# Minibinder design against a Klebsiella pneumoniae PIG-L deacetylase

The target was a PIG-L deacetylase family protein from Klebsiella pneumoniae, or possibly one domain of it.

Target sequence: MKKWLIISPHADDAELGCGGAMSRAVENDIEVHIAVVTIKGEWHVRNGIYVSSETRKKELTNAMLEAGATLHIINKINDNEDFDLCSSSKSRCVNAIDLLIENIKPDIIFIPVPSFHQEHKWVYECSIAATRTTKNADSPKSVIAYEYPPAGWGDSGS

Starting minibinder, 65 residues: GPVYDVYIDQYRDADGRIVFDVDVYDPNGESVKRLTFLRPTADQMFETARKMFGRIRVVRYRVHN

Predicted starting complex, target first:
């Protein structure tokens, strides 16, 4: 059975980047793993409602279950905690991805395209480091950078 | 099933490695995905695209120096 590992900077990146393709891969007997780098609470400013880190995790877990994928979370951030991913240790993130690659032995790793979003660029750099060709039998055979088209591109309007 | 249109650009990165940029469009002409294959064989690229999208049609394949 082929195994895919998808590195996702945030919870919503996993759903937007690979959602339909993820379900199709599962239908084609691919063992799909999603590693979300950071999950934390979010303010819905319009409603004044805070969605807790635990609620976001539960929503993500349910979405991955529906898609037939296995979820891994690298950083779950407590709701009272300030967290800046880009100031944290890259070596710890690289080691976490290395461990996932070692344990899963994926044939393909999907990584986020380095974009204007600093956390996507940061995660790309960690992921590339974890997949360097100097790693032997556990290195994925293929590395794919993924993105979603910019908002409004190809869109008929709003 | 639906047929996805694929536009492929093959080029070399700064390290001289072959890279494929793959733009995928659904049957309605909407862009659904952009993928960059960083360490593929061409066979791995096509196999992966078929597993992700099912039926594909290569509309354009361009090699850049």
């Amino acid at each position: 059975m082929k195994k895919w590992l998808i590195i996702s900077p945030h919870a919503d990146d996993a759903e937007l980047g690979c959602g339909g393709a993820m379900s199709r891969a599962v239908e084609n007997d691919i063992e799909v793993h999603i590693a979300v780098v950071t999950i934390k609470g979010e303010w819905h400013v319009r409603n004044g409602i805070y969605v807790s880190s635990e609620t976001r995790k539960k929503e993500l877990t349910n979405a991955m279950l529906e898609a037939g994928a296995t979820l891994h979370i690298i950083n779950k951030i407590n709701d009272n905690e300030d967290f800046d991913l880009c100031s944290s240790s890259k070596s710890r993130c690289v080691n976490a991805i290395d461990l996932l690659i070692e344990n899963i032995k994926p044939d393909i790793i999907f990584i986020p395209v380095p974009s204007f979003h600093q956390e996507h660029k940061w995660v790309y750099e960690c992921s590339i480091a974890a997949t360097r060709t100097t790693k032997n039998a556990d290195s994925p055979k293929s590395v794919i950078a993924y993105e979603y088209p910019p908002a409004g591109w190809g869109d008929s309007g709003s | 099933g639906p047929v996805y249109d694929v536009y492929i650009d093959q080029y070399r990165d700064a390290d001289g490695r072959i890279v494929f940029d793959v733009d995928v469009y659904d049957p309605n002409g909407e862009s659904v995905k952009r993928l960059t294959f960083l360490r593929p064989t061409a066979d791995q690229m096509f196999e992966t695209a078929r597993k992700m999208f099912g039926r594909i049609r290569v509309v354009r394949y361009r090699v850049h120096n």

The target site included a strand running from Ser142 to Tyr148, flanked by loop residues Lys141 and Pro149. Trp4, Ile108 and Phe110 lay on other strands, and Ala21, Arg24, Ala25 and Asn28 on a helix.

All structures and outcomes described here were predicted by computation, and none was measured in an experiment. Each variant carried script-chosen replacements in the parent, meaning the best binder up to that point.

## The binder's strands and helix

The first variant combined L38K, M52E and H64L, and was disfavored by the calculation. It put charges in place of hydrophobic side chains on binder strand 3 and the helix. Neither it nor the parent could be placed reliably on the target, so no contacts explained the result.

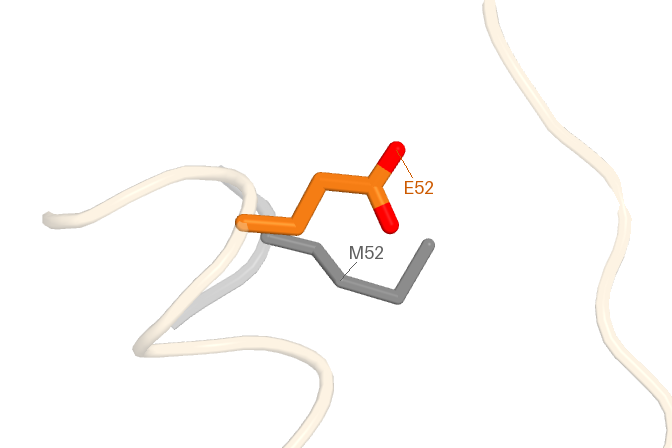
M52E with the old binder laid onto the new pose, the old side chain gray and the new orange; target residues, blue in close-ups, are too distant to appear here. In every panel, a dashed line is a polar contact in that particular model; the text counts only contacts that most of the models share.

With R17K, S31H and F37Y, predicted binding was reduced. The replacements lay in binder strand 2, a loop and strand 3, respectively. The binding mode remained uncertain, and none could be singled out.

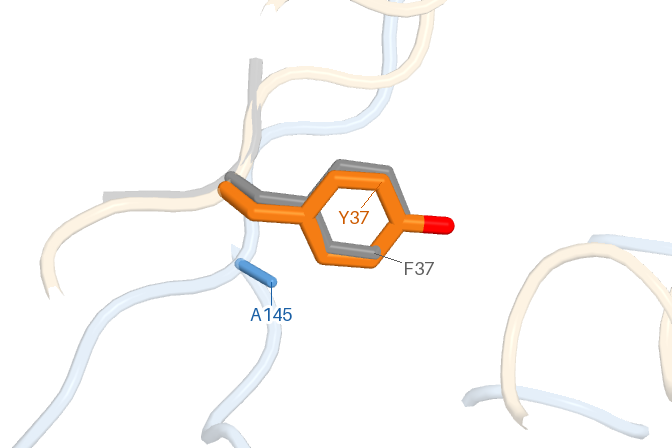
F37Y near target Ala145, with the old binder laid onto the new pose.

T48V left predicted binding essentially unchanged and was not kept. Exchanging a hydroxyl for a methyl group on the binder helix did not settle the pose.

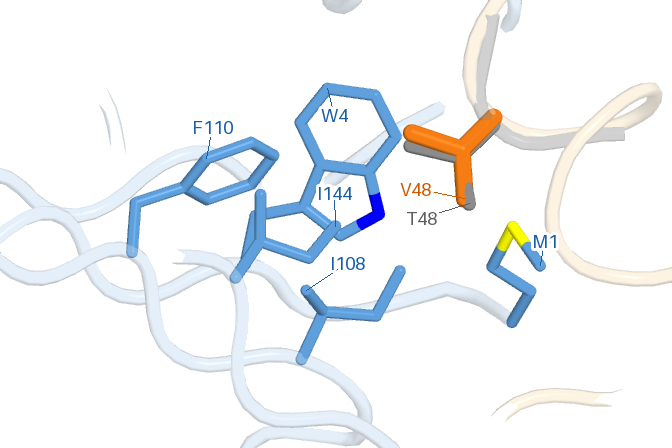
T48V with target Met1, Trp4, Ile108, Phe110 and Ile144.

The variant carrying R34F, L38F and F53W was predicted to bind worse. Extra aromatic bulk on binder strand 3 and the helix produced no dependable interface to interpret.

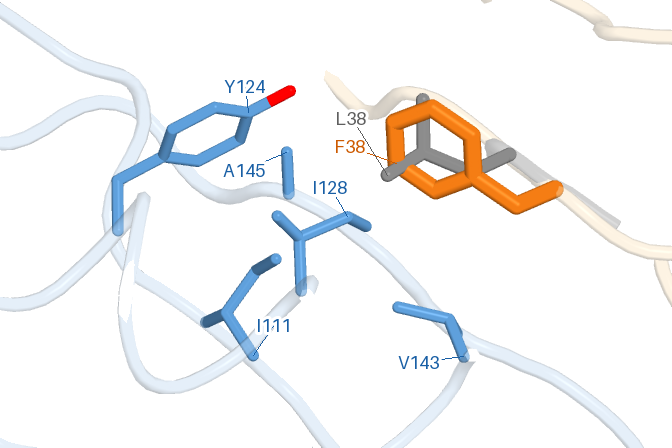
L38F with target Ile111, Tyr124, Ile128, Val143 and Ala145.

Y4M, in binder strand 1, had a roughly neutral predicted effect and was dropped. The methionine made no consistent contact with the target.

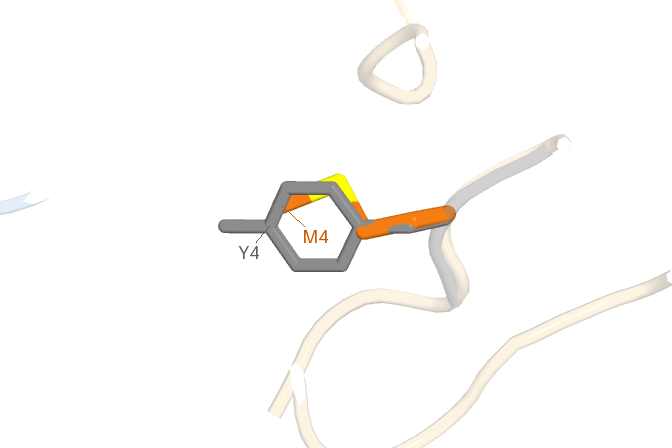
Y4M with the old binder laid onto the new pose and no target residue near enough to draw.

Together, Q44I, E47R and F53M were predicted to weaken binding. All lay on the binder helix, and E47R reversed a charge, but the pose was too uncertain to suggest a cause. The starting design remained the parent.

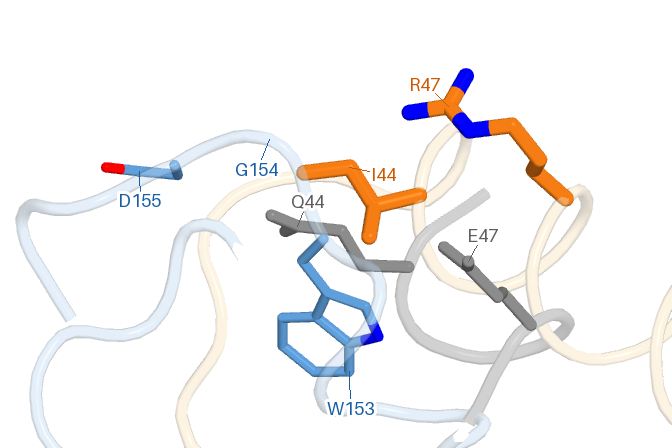
Q44I and E47R near target Trp153, Gly154 and Asp155, with the old binder laid onto the new pose.

## Binder position 40 and the preceding strand

P40F was strongly favored by the calculation and became the parent. Whereas the proline design had no reliable placement, Phe40, in the loop after binder strand 3, rested against target Met1, Ile108, Ser142 and Ile144. Its ring probably anchored the binder on this largely hydrophobic patch. Removing proline's backbone constraint may also have contributed.

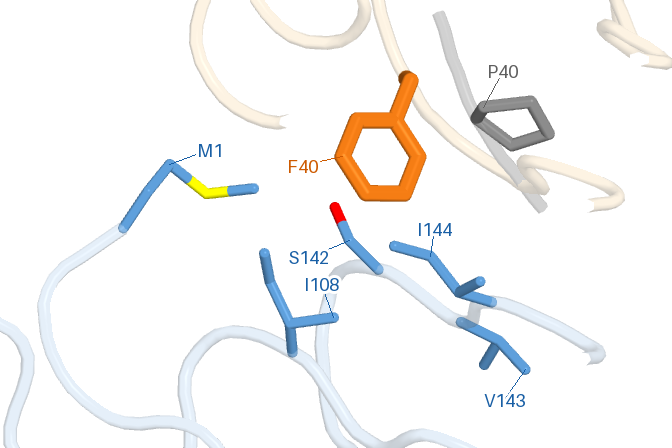
P40F with target Met1, Ile108, Ser142, Val143 and Ile144.

F40M greatly reduced predicted binding. Methionine still reached target Ile108, Ser142 and Ile144, but no longer Met1. Simply having a hydrophobic residue other than proline thus seemed insufficient, perhaps because a flexible chain covered the patch less well than a broad, rigid ring.

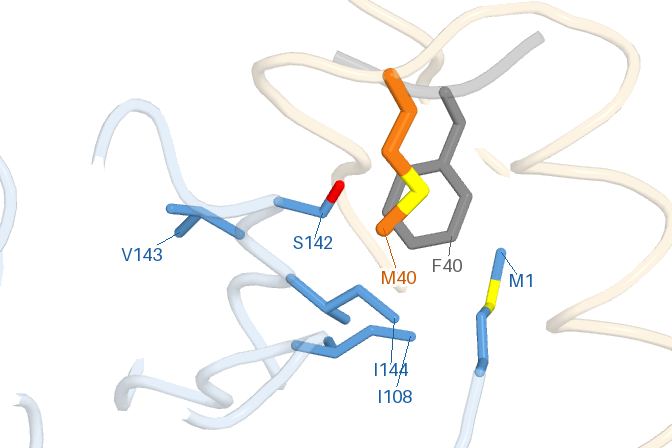
F40M beside target Met1, Ile108 and Ser142 through Ile144.

The predicted effect of V32D, K33F and F40I was strongly negative. Of the phenylalanine's partners, binder Ile40 retained only target Ser142. On strand 3, Asp32 brought a negative charge close to target Asp155, whereas valine had grazed target Pro149 and Trp153. Binder Phe33 met target Leu16 more fully than lysine had. Lost packing and charge repulsion were both plausible causes, but could not be separated.

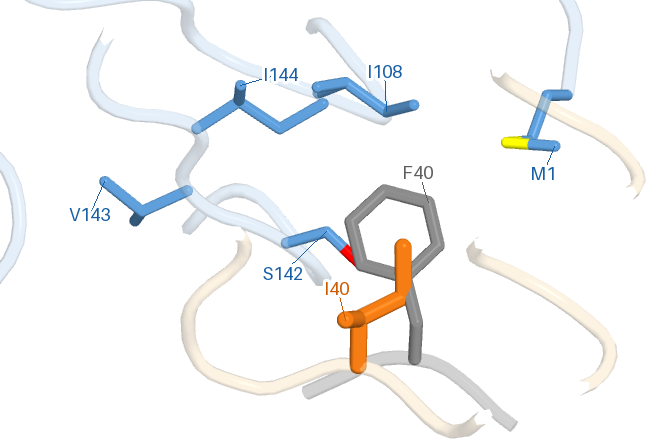
F40I with target Met1, Ile108, Ser142, Val143 and Ile144.

The L38P variant was predicted to bind far worse. In the parent, Leu38 lay against target Val143 and shared a main-chain hydrogen bond with it. The variant adopted a different pose, with Pro38 against target Ala145. Proline lacks an amide hydrogen and fits poorly in strands, so it probably disrupted the pairing between binder and target.

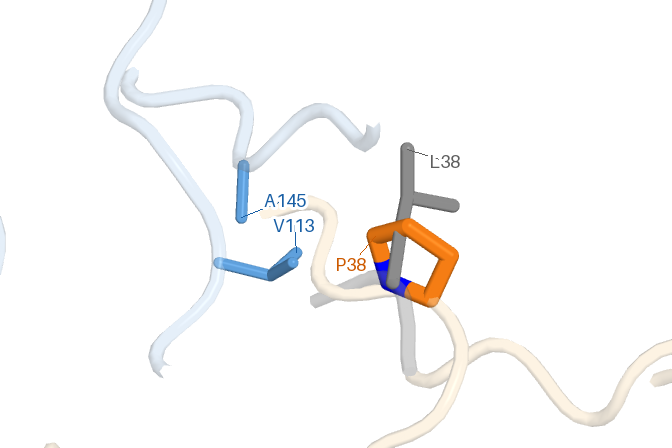
L38P near target Val113 and Ala145, with the old binder laid onto the new pose.

D26N, V32I and L38Y improved predicted binding, and all three were carried forward. Binder Tyr38 preserved both the hydrogen bond and the packing with target Val143, showing that the pairing could accommodate a larger side chain. Binder loop position 26 had no lasting target contact before or after. At binder position 32, faint contacts shifted from target Pro149 and Trp153 to Tyr148 and Pro149. These small differences did not reveal the source of the gain.

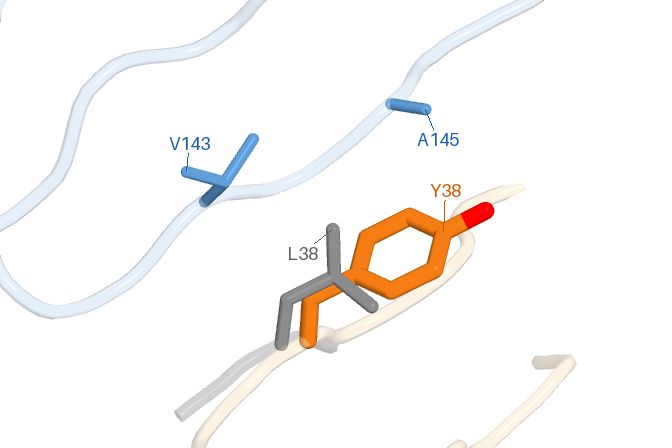
L38Y with target Val143 and Ala145.

## The faces of binder strand 3 and the helix

The combination of S31L, Y38K and M52E was strongly disfavored by the calculation, and the pose became unreliable. In the parent, Ser31 had contacted target Pro149, Tyr38 had paired with target Val143, and Met52 had nestled against target Trp4 and Phe110. Burying glutamate against those aromatic rings would probably be costly. Lys38 and Glu52 had also appeared together in the first variant, but neither was tested alone.

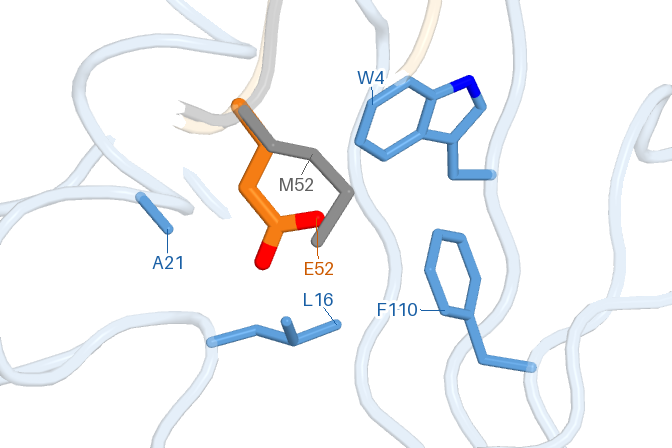
M52E with target Trp4, Leu16, Ala21 and Phe110, the variant laid onto the parent's pose.

L35D was predicted to weaken binding greatly. Binder Leu35 had sat against target Ile144 and Tyr146, and with aspartate no trustworthy placement remained. A short, charged side chain probably could neither fill that hydrophobic space nor make up for the water it would have to shed.

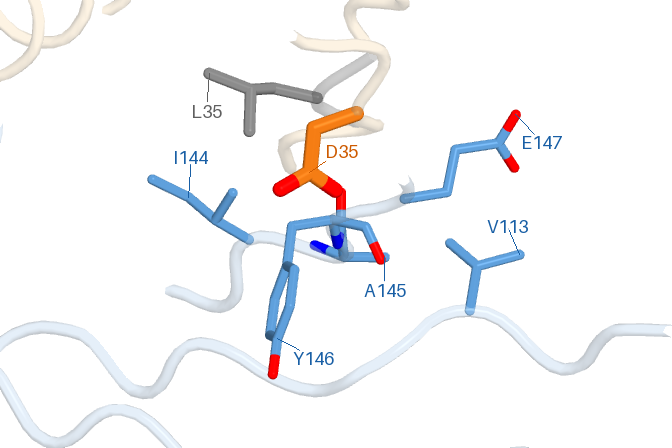
L35D with target Val113 and Ile144 through Glu147, the variant laid onto the parent's pose.

With Y4R, F37M and K51R, predicted binding was sharply reduced, and the binding mode became uncertain. Binder Tyr4 had leaned on and hydrogen-bonded to target Arg24, so an arginine there may have been repelled. Binder Phe37 had covered target Ile144. Lys51, on the binder helix, had lain along target Trp4, Asn28 and Ile30, with a main-chain hydrogen bond to Ala25. Any of the replacements could have been responsible.

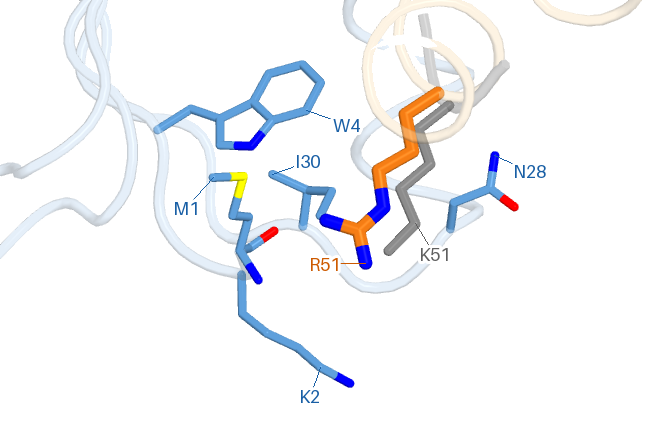
K51R with target Met1, Lys2, Trp4, Asn28 and Ile30, the variant laid onto the parent's pose.

F53Y left predicted binding about the same, and the parent was retained. Phe53, on the binder helix, had only brushed target Ala21 and Arg24, whereas tyrosine formed a hydrogen bond to the backbone of target Leu16. That bond may merely have repaid the cost of taking polar groups out of water.

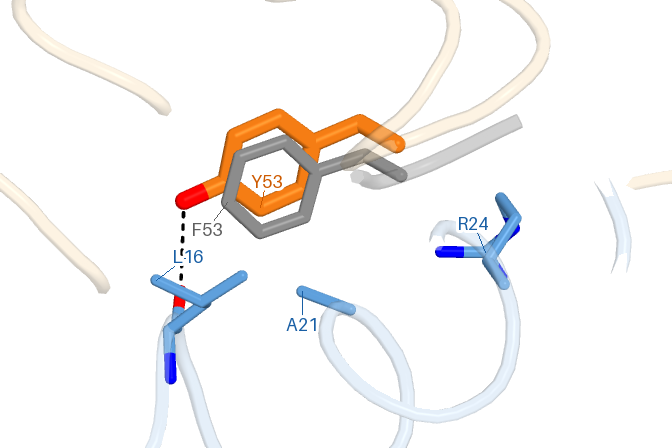
F53Y with target Leu16, Ala21 and Arg24.

## Along the paired strands

The calculation was largely indifferent to R39K, which was not kept. At this binder loop position, both residues lay against target Lys141 and made a backbone-mediated hydrogen bond with target Ser142. Arginine's guanidinium group therefore appeared dispensable.

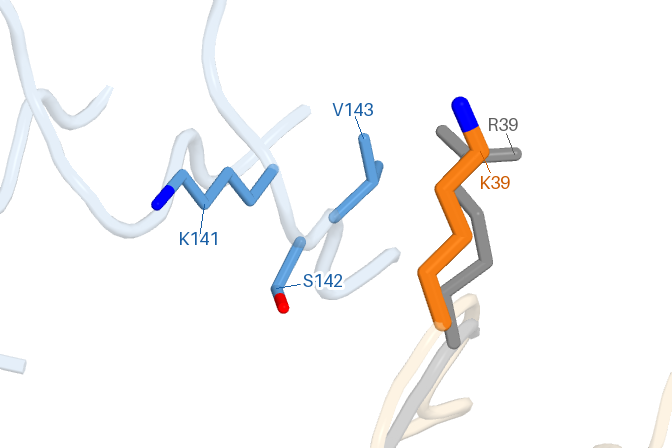
R39K with target Lys141, Ser142 and Val143.

K33M was predicted to strengthen binding and gave the next parent. Lys33, on binder strand 3, had made only glancing contacts with target Glu15, Leu16, Glu147, Tyr148 and Pro149. Methionine settled against Tyr148, although neighboring binder Arg34 lost its packing with target Glu147. An uncharged, polarizable side chain probably suited the tyrosine ring well enough to outweigh that loss.

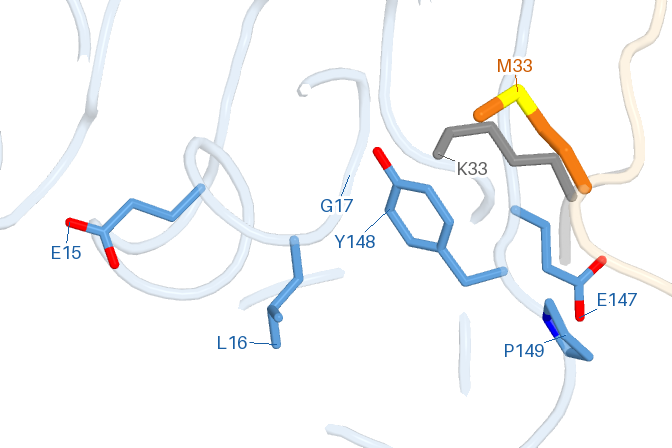
K33M with target Glu15 through Gly17 and Glu147 through Pro149.

After I32V, a return to the starting residue, predicted binding was essentially unchanged, so Ile32 stayed. Isoleucine had skimmed target Tyr148 and Pro149, while valine sat against target Gly152 and Trp153, and binder Ser31 regained contact with target Pro149. The added packing brought no evident benefit. The result also hinted that V32I had not driven the earlier three-replacement gain, though the parent had since changed.

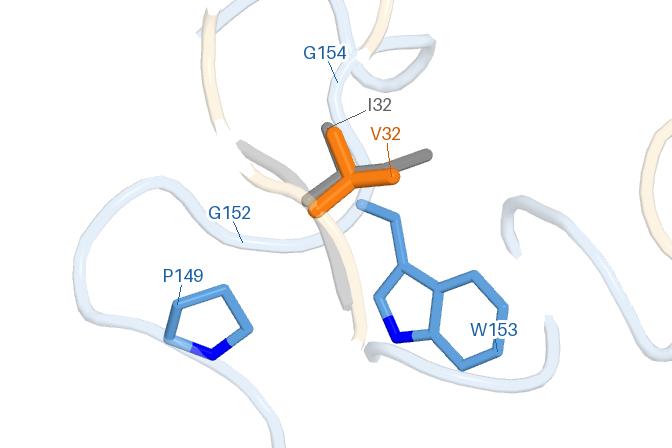
I32V with target Pro149, Gly152, Trp153 and Gly154.

F37I had a strongly negative predicted effect. Isoleucine still contacted target Ile144, but the neighboring interactions shifted. The backbone hydrogen bond with target Ser142 passed from binder Arg39 to Tyr38, and binder Phe40 lost contact with target Ile144. The ring at position 37 may therefore have helped to seat the adjoining loop in a way that a smaller, branched side chain could not.

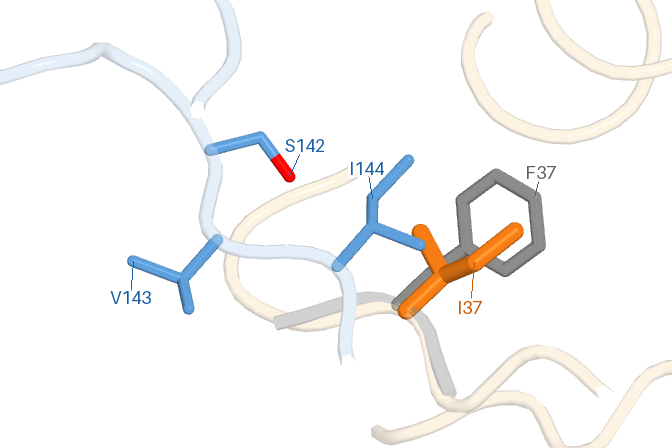
F37I with target Ser142, Val143 and Ile144.

## The whole interface

The best design was the K33M variant, which also carried D26N, V32I, L38Y and P40F. It was predicted to bind far better than the starting design, and its interface was modelled with confidence.

Final sequence: GPVYDVYIDQYRDADGRIVFDVDVYNPNGESIMRLTFYRFTADQMFETARKMFGRIRVVRYRVHN

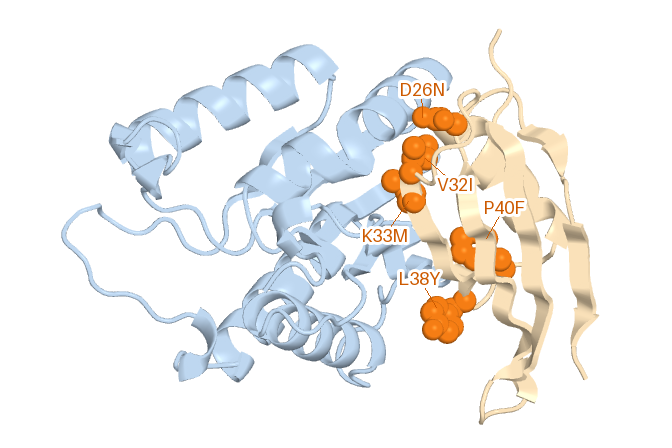
The final complex, with the target pale blue, the binder pale orange and side chains that differ from the start as orange spheres.

The predictions favored a binder that paired a strand with the target's, through main-chain hydrogen bonds from binder Arg34, Thr36 and Tyr38 to target Glu147, Ala145 and Val143, respectively. Single replacements gave the clearest side-chain preferences. These were phenylalanine at binder position 40 against target Ile108, Ser142 and Ile144, another phenylalanine at 37 against Ile144, hydrophobic leucine at 35 against Ile144 and Tyr146, and methionine over lysine at 33 against Tyr148.

The binder helix supplied a second surface, with Thr48, Lys51 and Met52 gathered around target Trp4, and Met52 also reaching target Ala21 and Phe110. Nonpolar packing seemed to suit this region, although positions 51 and 52 were changed only in combinations. Conservative replacements at binder positions 32, 39 and 53 were tolerated.

The predictions argued against proline at binder position 38, a negative charge at 35, and smaller nonaromatic side chains at 37 or 40. Less certainly, they discouraged acidic residues at binder position 52, facing the target's aromatic rings, and at 32, near target Asp155.